# Shaping a nanobody against an SH2 domain

An arginine on one of the target's strands stands out at this site, at the position where SH2 domains typically hold the phosphate of phosphotyrosine. The target is an SH2 domain-containing protein from Poeciliinae, and the binder is a nanobody. All structures and binding outcomes here are computed predictions, not assay results.

Target sequence: METEGAAVRSIYYGRIGSKVTEKLLEMFGRDGSFLLRDSETVPGAYCLCVRKAPFVHTYRLERDGGGWYLQDLRGRLLRFGTVESLINHYRSHPTCHQGVAPLSIPLDRAMVPSNWIQGLVYMEMNGGSSQSGQ

Starting nanobody: QVQLVETGGGLVQAGGSLRLSCAASGNTFNIRYMGWYRQAPGKQRELVAAISSSGFPHYADSVQGRFTISRDNAKNAVYLQMNSLTPEDTAVYFCNAISPEGDDSPELLHYWGQGTQVTVSS

This is the structural model for those sequences.
């Protein structure tokens, strides 16, 4: 992600996990809000996470010799030279490939207090408690 | 391997209230969403309300302001308070639990209860 432009880096949250991601998109986002995080299961892969009420949808983002792509989409696999161009494609073609929830609003890290993120990640690591959200 | 048991359905007069309850058992650890769908005769099953493990609710437009969903994570239970009921709310109400197939997967695994009848008479 360091080689990506500011638009990608501003929505990249690192190794926060799926439960924290859902909380972030619920609390600070709205329908169509999206972000990037590390994959917890595939080293070197990422996840594009999108709120489409009532759910958060997760798409694994990988790279091979042909470029960046979203895994698990039906139909032809599209590859892109950058993550930014991939995101721009799926934002510009919301009816293209019916398997991707609409990417409408990037959830910028500046909109989220960093101490709040750190606190949620800490609570998830210490037991995976889903009841921590008083 | 998630089992869902609904209670609270029945017959009620228009303008009345009902409260639906649903408890989940089995492999409940990774349930991220719980909710209620309904199906009226001759119609497709439709979302009524859903609530995340964080307690964030979502409602269908037709029930917004009248229905309240809540969740007790310690009991793995979800509740639907239904107020100002009309005959159009008559349906079988299904409890629903949803977990992701995997952390990185777009696939959502849906578990369903057997349904409870709600009948609103005029």
């Amino acid at each position: 992600m360091e080689t990506e432009g500011a638009a990608v880096r501003s929505i990249y949250y690192g190794r926060i996990g799926s439960k924290v991601t859902e909380k972030l998109l619920e609390m600070f986002g709205r329908d169509g809000s999206f972000l990037l995080r590390d994959s917890e299961t595939v080293p070197g892969a990422y996840c594009l996470c999108v709120r489409k009420a009532p759910f958060v949808h997760t798409y694994r983002l990988e790279r091979d010799g042909g470029g960046w792509y979203l895994q698990d989409l039906r139909g032809r696999l599209l590859r892109f030279g950058t993550v930014e161009s991939l995101i721009n494609h799926y934002r510009s073609h919301p009816t293209c490939h019916q398997g991707v929830a609409p990417l409408s609003i990037p959830l910028d890290r500046a909109m989220v207090p960093s101490n709040w993120i750190q606190g949620l990640v800490y609570m998830e690591m210490n037991g995976g408690s889903s009841q921590s959200g008083q | 391997q998630v089992q869902l048991v609904e209670t609270g359905g029945g017959l009620v007069q228009a303008g009345g209230s009902l409260r639906l309850s649903c408890a989940a058992s089995g492999n409940t650890f990774n349930i991220r969403y719980m909710g209620w769908y309904r199906q009226a005769p001759g119609k497709q099953r439709e979302l009524v309300a859903a609530i995340s493990s964080s307690g964030f609710p979502h409602y269908a437009d037709s029930v917004q302001g009248r229905f309240t969903i809540s969740r007790d994570n310690a009991k793995n239970a979800v509740y639907l308070q239904m107020n100002s009921l009309t005959p159009e709310d008559t349906a079988v109400y299904f409890c629903n639990a949803i977990s992701p197939e995997g952390d990185d997967s777009p696939e959502l695994l849906h578990y369903w209860g057997q349904g409870t009848q709600v009948t609103v008479s005029s």

Numbering runs sequentially along each chain, not by an antibody scheme. Substitutions always belong to the binder, and each variant is built on and compared with the working design, the best so far.

At the start, the binder's CDR3 loop pairs Asp104 with that arginine, target Arg37. CDR1 and CDR2 meet a target helix bearing Ser18, Lys19, Glu22, Lys23 and Glu26, while binder Tyr33, Ile98 and Leu108 gather around target Phe55.

## The helix and the arginine pocket

The variant p.Arg32Tyr/p.Ser52Met/p.Phe56Ile is predicted to leave binding about the same. Position 32 gives up its salt bridge to target Glu22, Met52 trades a hydrogen bond for packing, and Ile56 lies along the helix. The pose shifts, separating binder Asp104 from target Arg37. New packing may offset the polar losses, and the starting design stays.

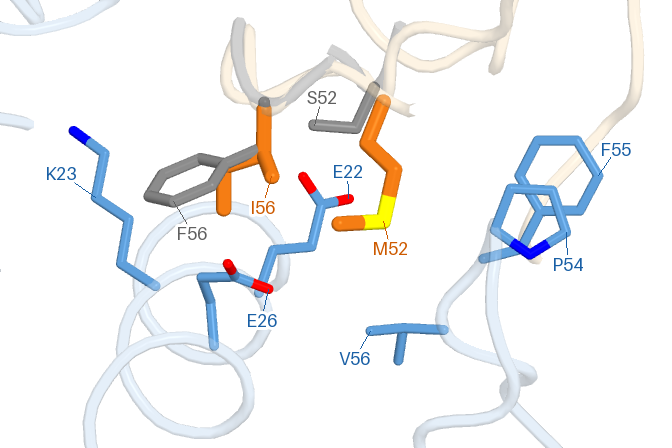
The p.Phe56Ile/p.Ser52Met substitutions near target Glu22, Glu26 and Phe55, with the old binder laid onto the new pose, old side chains gray, new ones orange and target residues blue. Each close-up shows one of several predicted models, with close polar atoms joined by dashes; the text counts only contacts that most of the models share.

Next, p.Ser52Ala/p.Ser54Arg/p.Asp104Lys is predicted to weaken binding greatly. No reliable pose emerges, so any explanation is inference. Lys104 would bring positive charge toward target Arg37, Arg54 would do likewise at target Lys23, and Ala52 lacks the hydroxyl that bonded to target Glu26.

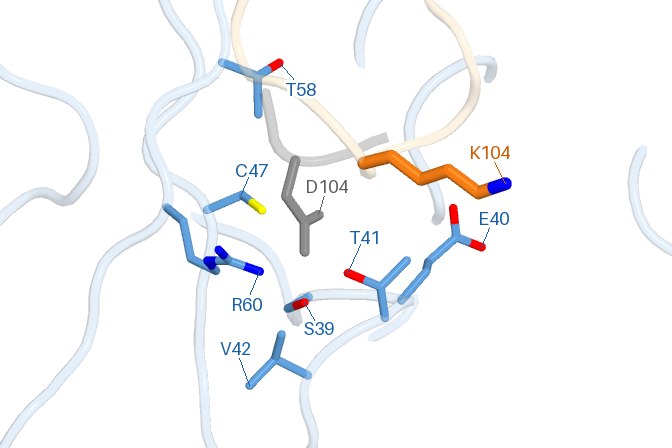
The p.Asp104Lys substitution, overlaid on the earlier pose, near target Ser39, Thr41 and Cys47.

The pair p.Ser53Arg/p.Asp103Ser is predicted to strengthen binding. In CDR2, previously unengaged position 53 now forms a salt bridge with target Glu22, a hydrogen bond to Ser18 and packing against Lys19. In CDR3, Ser103 rests on target Thr41, surrendering aspartate's hydrogen bonds but removing a negative charge beside target Glu40. Either change could help, and both enter the working design.

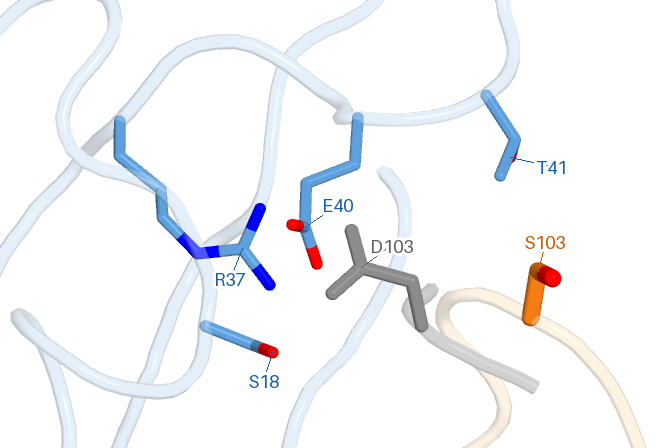
The p.Asp103Ser substitution beside target Ser18, Arg37, Glu40 and Thr41.

## CDR3 beside target Phe55

With p.Leu108Met/p.Leu109Tyr, predicted binding is essentially unchanged. Met108 loses leucine's packing against target Phe55, and position 109 has no lasting partner before or after. That leucine contact appears dispensable here, and neither substitution is kept.

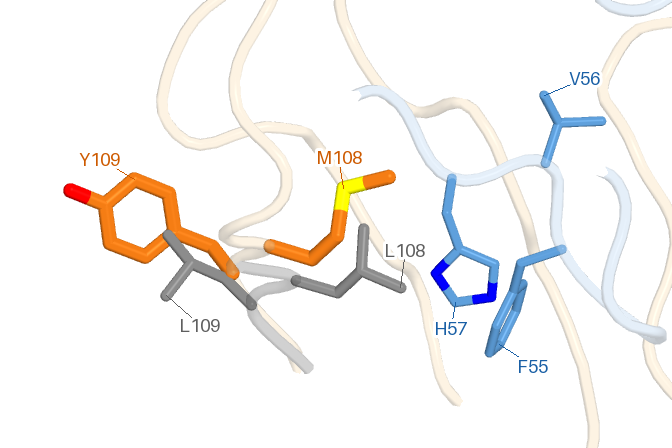
The p.Leu108Met/p.Leu109Tyr substitutions near target Phe55, Val56 and His57.

## CDR2 and its partner loops

The combination p.Arg53Ser/p.Ser54Gly/p.Ser103Arg is predicted to diminish binding sharply. Ser53 only grazes target Glu22, and Gly54 leaves target Lys23. Arg103 gains a backbone hydrogen bond to target Arg37 and packing with Glu40, apparently too little to replace the hold on the helix.

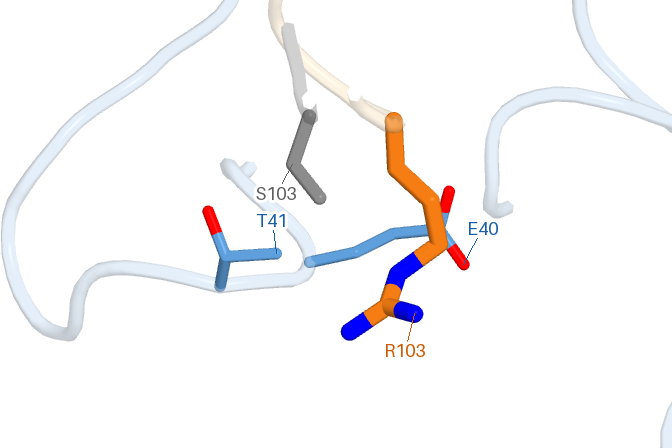
The p.Ser103Arg substitution beside target Glu40 and Thr41.

Introducing p.Ser54Arg/p.Ser103Gly is predicted to weaken binding severely. The serines had rested against target Lys23 and Thr41, respectively, and the variant cannot be placed with confidence. Arginine may crowd or repel that lysine, while glycine may loosen CDR3.

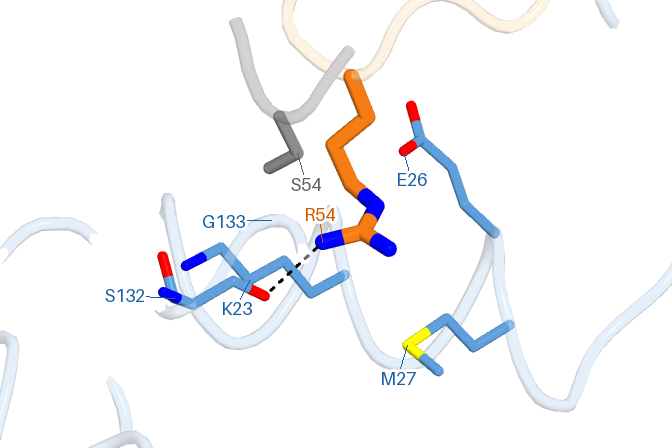
The p.Ser54Arg substitution near target Lys23, Glu26 and Met27.

The variant p.Tyr33Met/p.Ser54Ala/p.Asp104Asn is predicted to diminish binding greatly, and its pose is uncertain. Asparagine resembles aspartate in shape but lacks the charge for a salt bridge with target Arg37. Met33 cannot reproduce tyrosine's hydrogen bond to the backbone of target Val56, and Ala54 drops a hydroxyl beside the helix. Any of these could contribute.

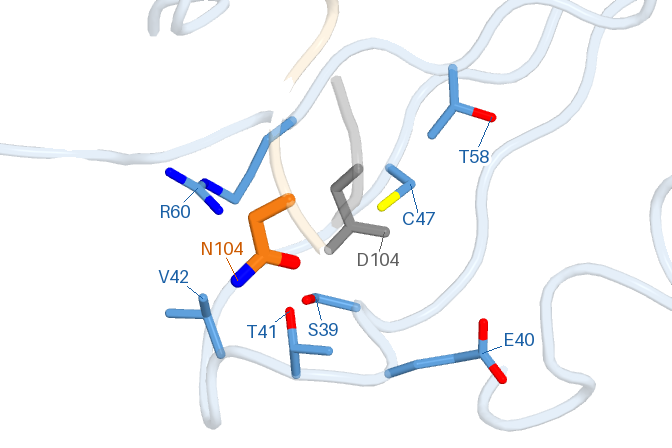
The p.Asp104Asn substitution, overlaid on the earlier pose, among target Ser39, Thr41, Cys47 and Arg60.

For p.Tyr33Lys/p.Arg53Lys/p.Phe56Glu, the prediction is much weaker binding, with no dependable structure. Charged side chains replace the rings that lay against target Phe55, Glu26 and Arg51, and the new glutamate may repel target Glu26. Lys53 stays positive but offers fewer hydrogen-bonding options than arginine.

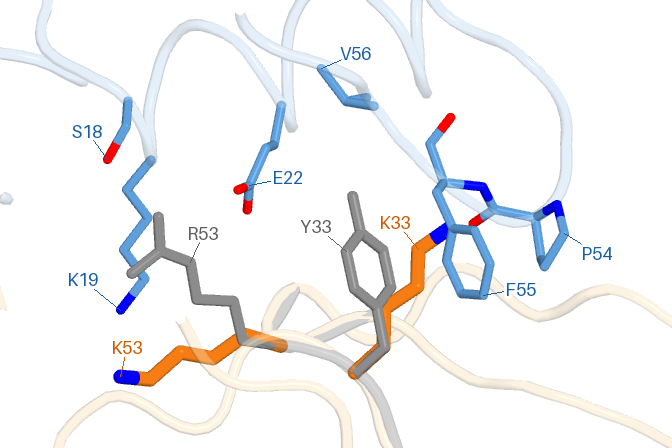
The p.Tyr33Lys/p.Arg53Lys substitutions, overlaid on the earlier pose, near target Glu22, Phe55 and Val56.

Making p.Arg53Ser/p.Ser54Leu/p.Leu108Thr is predicted to weaken binding drastically. The new contacts cannot be assigned, but Ser53 is probably too short to replace arginine at target Glu22. Leu54 adds bulk beside target Lys23, and Thr108 offers target Phe55 less nonpolar surface.

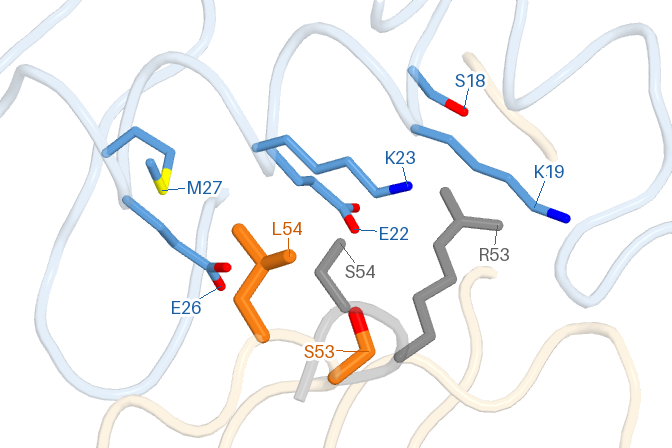
The p.Arg53Ser/p.Ser54Leu substitutions along target Ser18, Lys19, Glu22 and Lys23.

The set p.Phe29Ser/p.Arg53Ser/p.Leu108Met is predicted to diminish binding. Ser53 lets go of the helix, although binder Arg32 gains packing there. Met108 merely brushes target Val56, and position 29 in CDR1 remains without a stable contact. Losing arginine's salt bridge is a plausible cause, though it is not isolated.

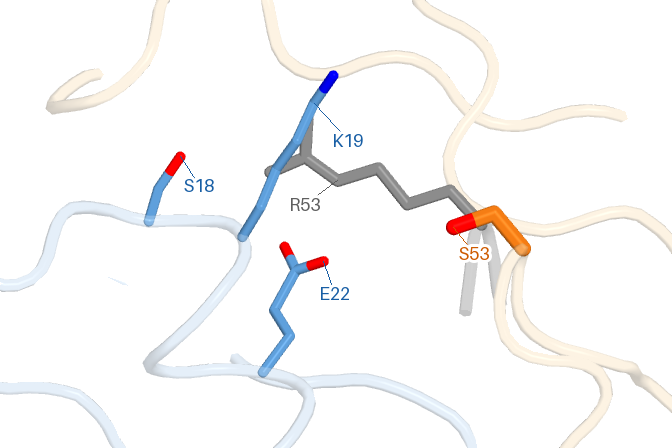
The p.Arg53Ser substitution facing target Ser18, Lys19 and Glu22.

## Across the target's strand and helix

With p.Tyr33Val/p.Ser105Thr/p.Pro106Leu, binding is predicted to weaken greatly, and no trustworthy pose results. Val33 lacks the ring and hydroxyl that served target Phe55 and Val56. Binder Pro106 had lain against target Tyr59 and Asp72, and may also have stiffened CDR3, whereas Ser105 had only skimmed target Thr58.

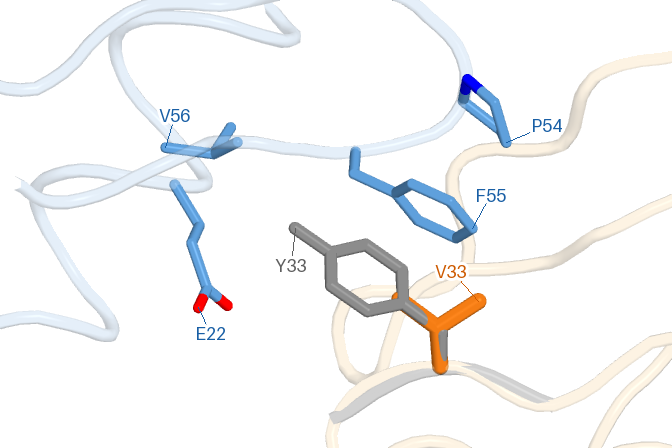
The p.Tyr33Val substitution, overlaid on the earlier pose, near target Pro54, Phe55 and Val56.

The variant p.Arg53Leu/p.Ser103Gly/p.Ser105Lys is predicted to weaken binding. Leu53 retains packing against target Lys19 but loses the polar bonds to Ser18 and Glu22. Gly103 leaves target Thr41, and Lys105 makes only glancing contact. This suggests that packing alone does not replace arginine's charged tip.

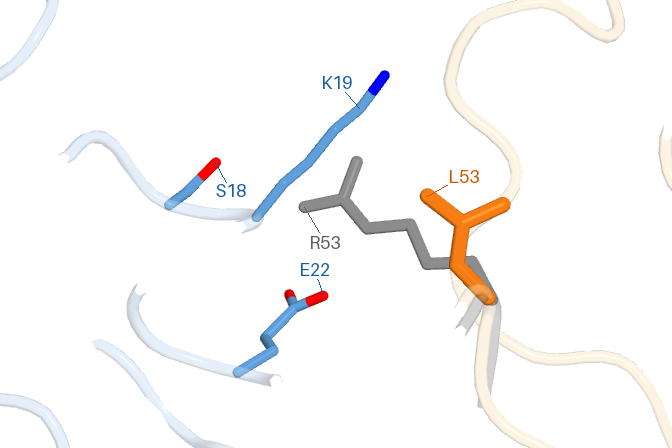
The p.Arg53Leu substitution facing target Ser18, Lys19 and Glu22.

Combining p.Ser54Tyr/p.Pro106Asp is predicted to diminish binding severely. Although the pose is unresolved, tyrosine may be too large beside target Lys23, and Asp106 would put negative charge near target Asp72, where proline had packed.

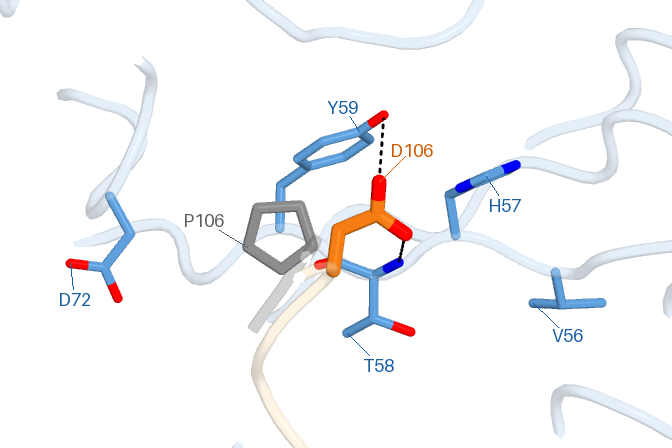
The p.Pro106Asp substitution near target Tyr59 and Asp72.

The pair p.Arg32Lys/p.Phe56Tyr is predicted to weaken binding greatly. Yet Lys32 keeps the salt bridge to target Glu22, and Tyr56 preserves packing with target Glu26 and Arg51 while adding a hydrogen bond to the latter. The contacts do not explain this result. The working design still carries only p.Ser53Arg/p.Asp103Ser.

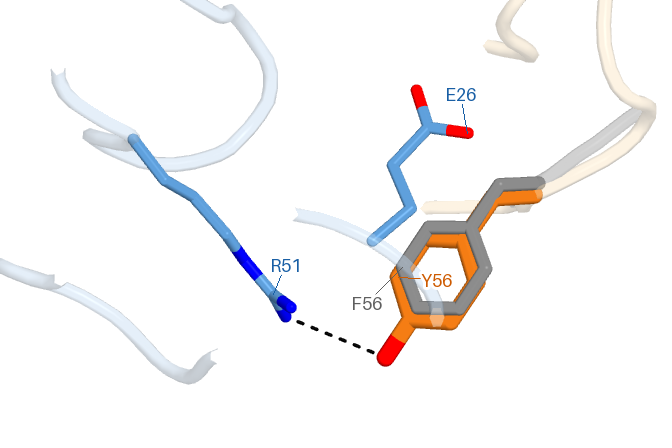
The p.Phe56Tyr substitution beside target Glu26 and Arg51.

## CDR3 from target Phe55 to Arg60

Introducing p.Ile98Val/p.Gly102Asp/p.Leu109Tyr is predicted to boost binding. Asp102 forms a salt bridge with target Arg60 where glycine had no partner, Val98 stays against target Phe55, and Tyr109 remains unengaged. Binder His110 also reaches that phenylalanine, and Ser103 gains a hydrogen bond to target Glu40. The new charge pair is a likely contributor, though untested alone. All three substitutions are carried forward.

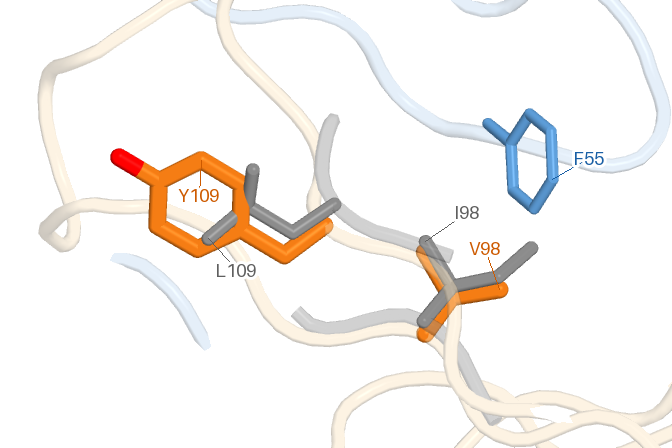
The p.Ile98Val/p.Leu109Tyr substitutions shown with target Phe55.

The variant p.Pro100Lys/p.Glu101Pro/p.Leu108Met is predicted to strengthen binding. Positions 100 and 101 had no stable contacts, and now Lys100 just grazes target Thr58. Met108 lies against target Phe55 as leucine did. Binder Asp104 gains packing with target Glu40 and a backbone-to-backbone hydrogen bond with Arg60, while binder Arg32 loses its bond to target Ser18. Moving the proline may reshape CDR3 favorably. These substitutions join the working design.

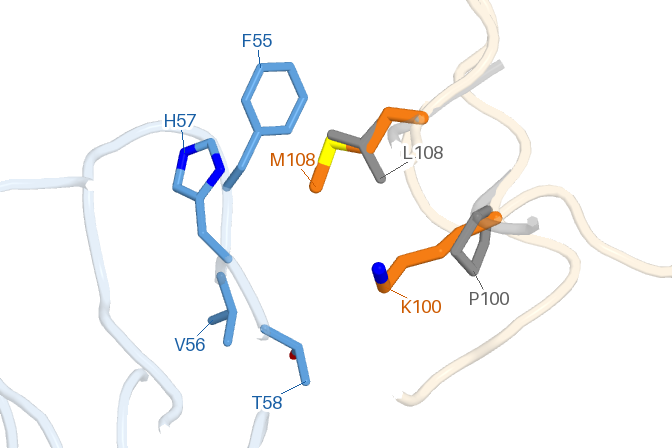
The p.Leu108Met/p.Pro100Lys substitutions near target Phe55, His57 and Thr58.

## The whole interface

The best design overall carries p.Ser53Arg/p.Ile98Val/p.Pro100Lys/p.Glu101Pro/p.Gly102Asp/p.Asp103Ser/p.Leu108Met/p.Leu109Tyr. It is predicted to bind far more strongly than the starting nanobody, with a confidently modelled interface.

Final sequence: QVQLVETGGGLVQAGGSLRLSCAASGNTFNIRYMGWYRQAPGKQRELVAAISRSGFPHYADSVQGRFTISRDNAKNAVYLQMNSLTPEDTAVYFCNAVSKPDSDSPEMYHYWGQGTQVTVSS

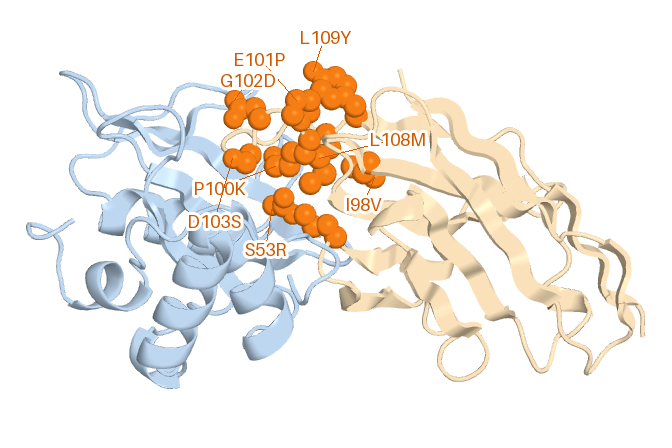
The final complex, with the target pale blue, the binder pale orange and side chains that differ from the start as orange spheres.

The predictions favor a binder that matches the target's charges patch by patch, although no substitution is tested alone. Binder Arg32 and Arg53 complement target Glu22, while binder Asp104 and Asp102 complement target Arg37 and Arg60. A small, neutral, polar residue at position 103 suits the space beside target Glu40.

Around target Phe55, the predictions favor tyrosine at binder position 33, which also bonds to the target backbone, and nonpolar side chains at 98 and 108, where there is some latitude. They also favor keeping binder Ser54 and Phe56 against the helix, and Pro106 against target Tyr59.

The changes to avoid are those that recur in variants with weaker predicted binding: removing the negative charge at 104, exchanging Arg53, or replacing Tyr33, Ser54 or Pro106. Even conservative swaps at 32 and 56, made together, can carry a large predicted cost.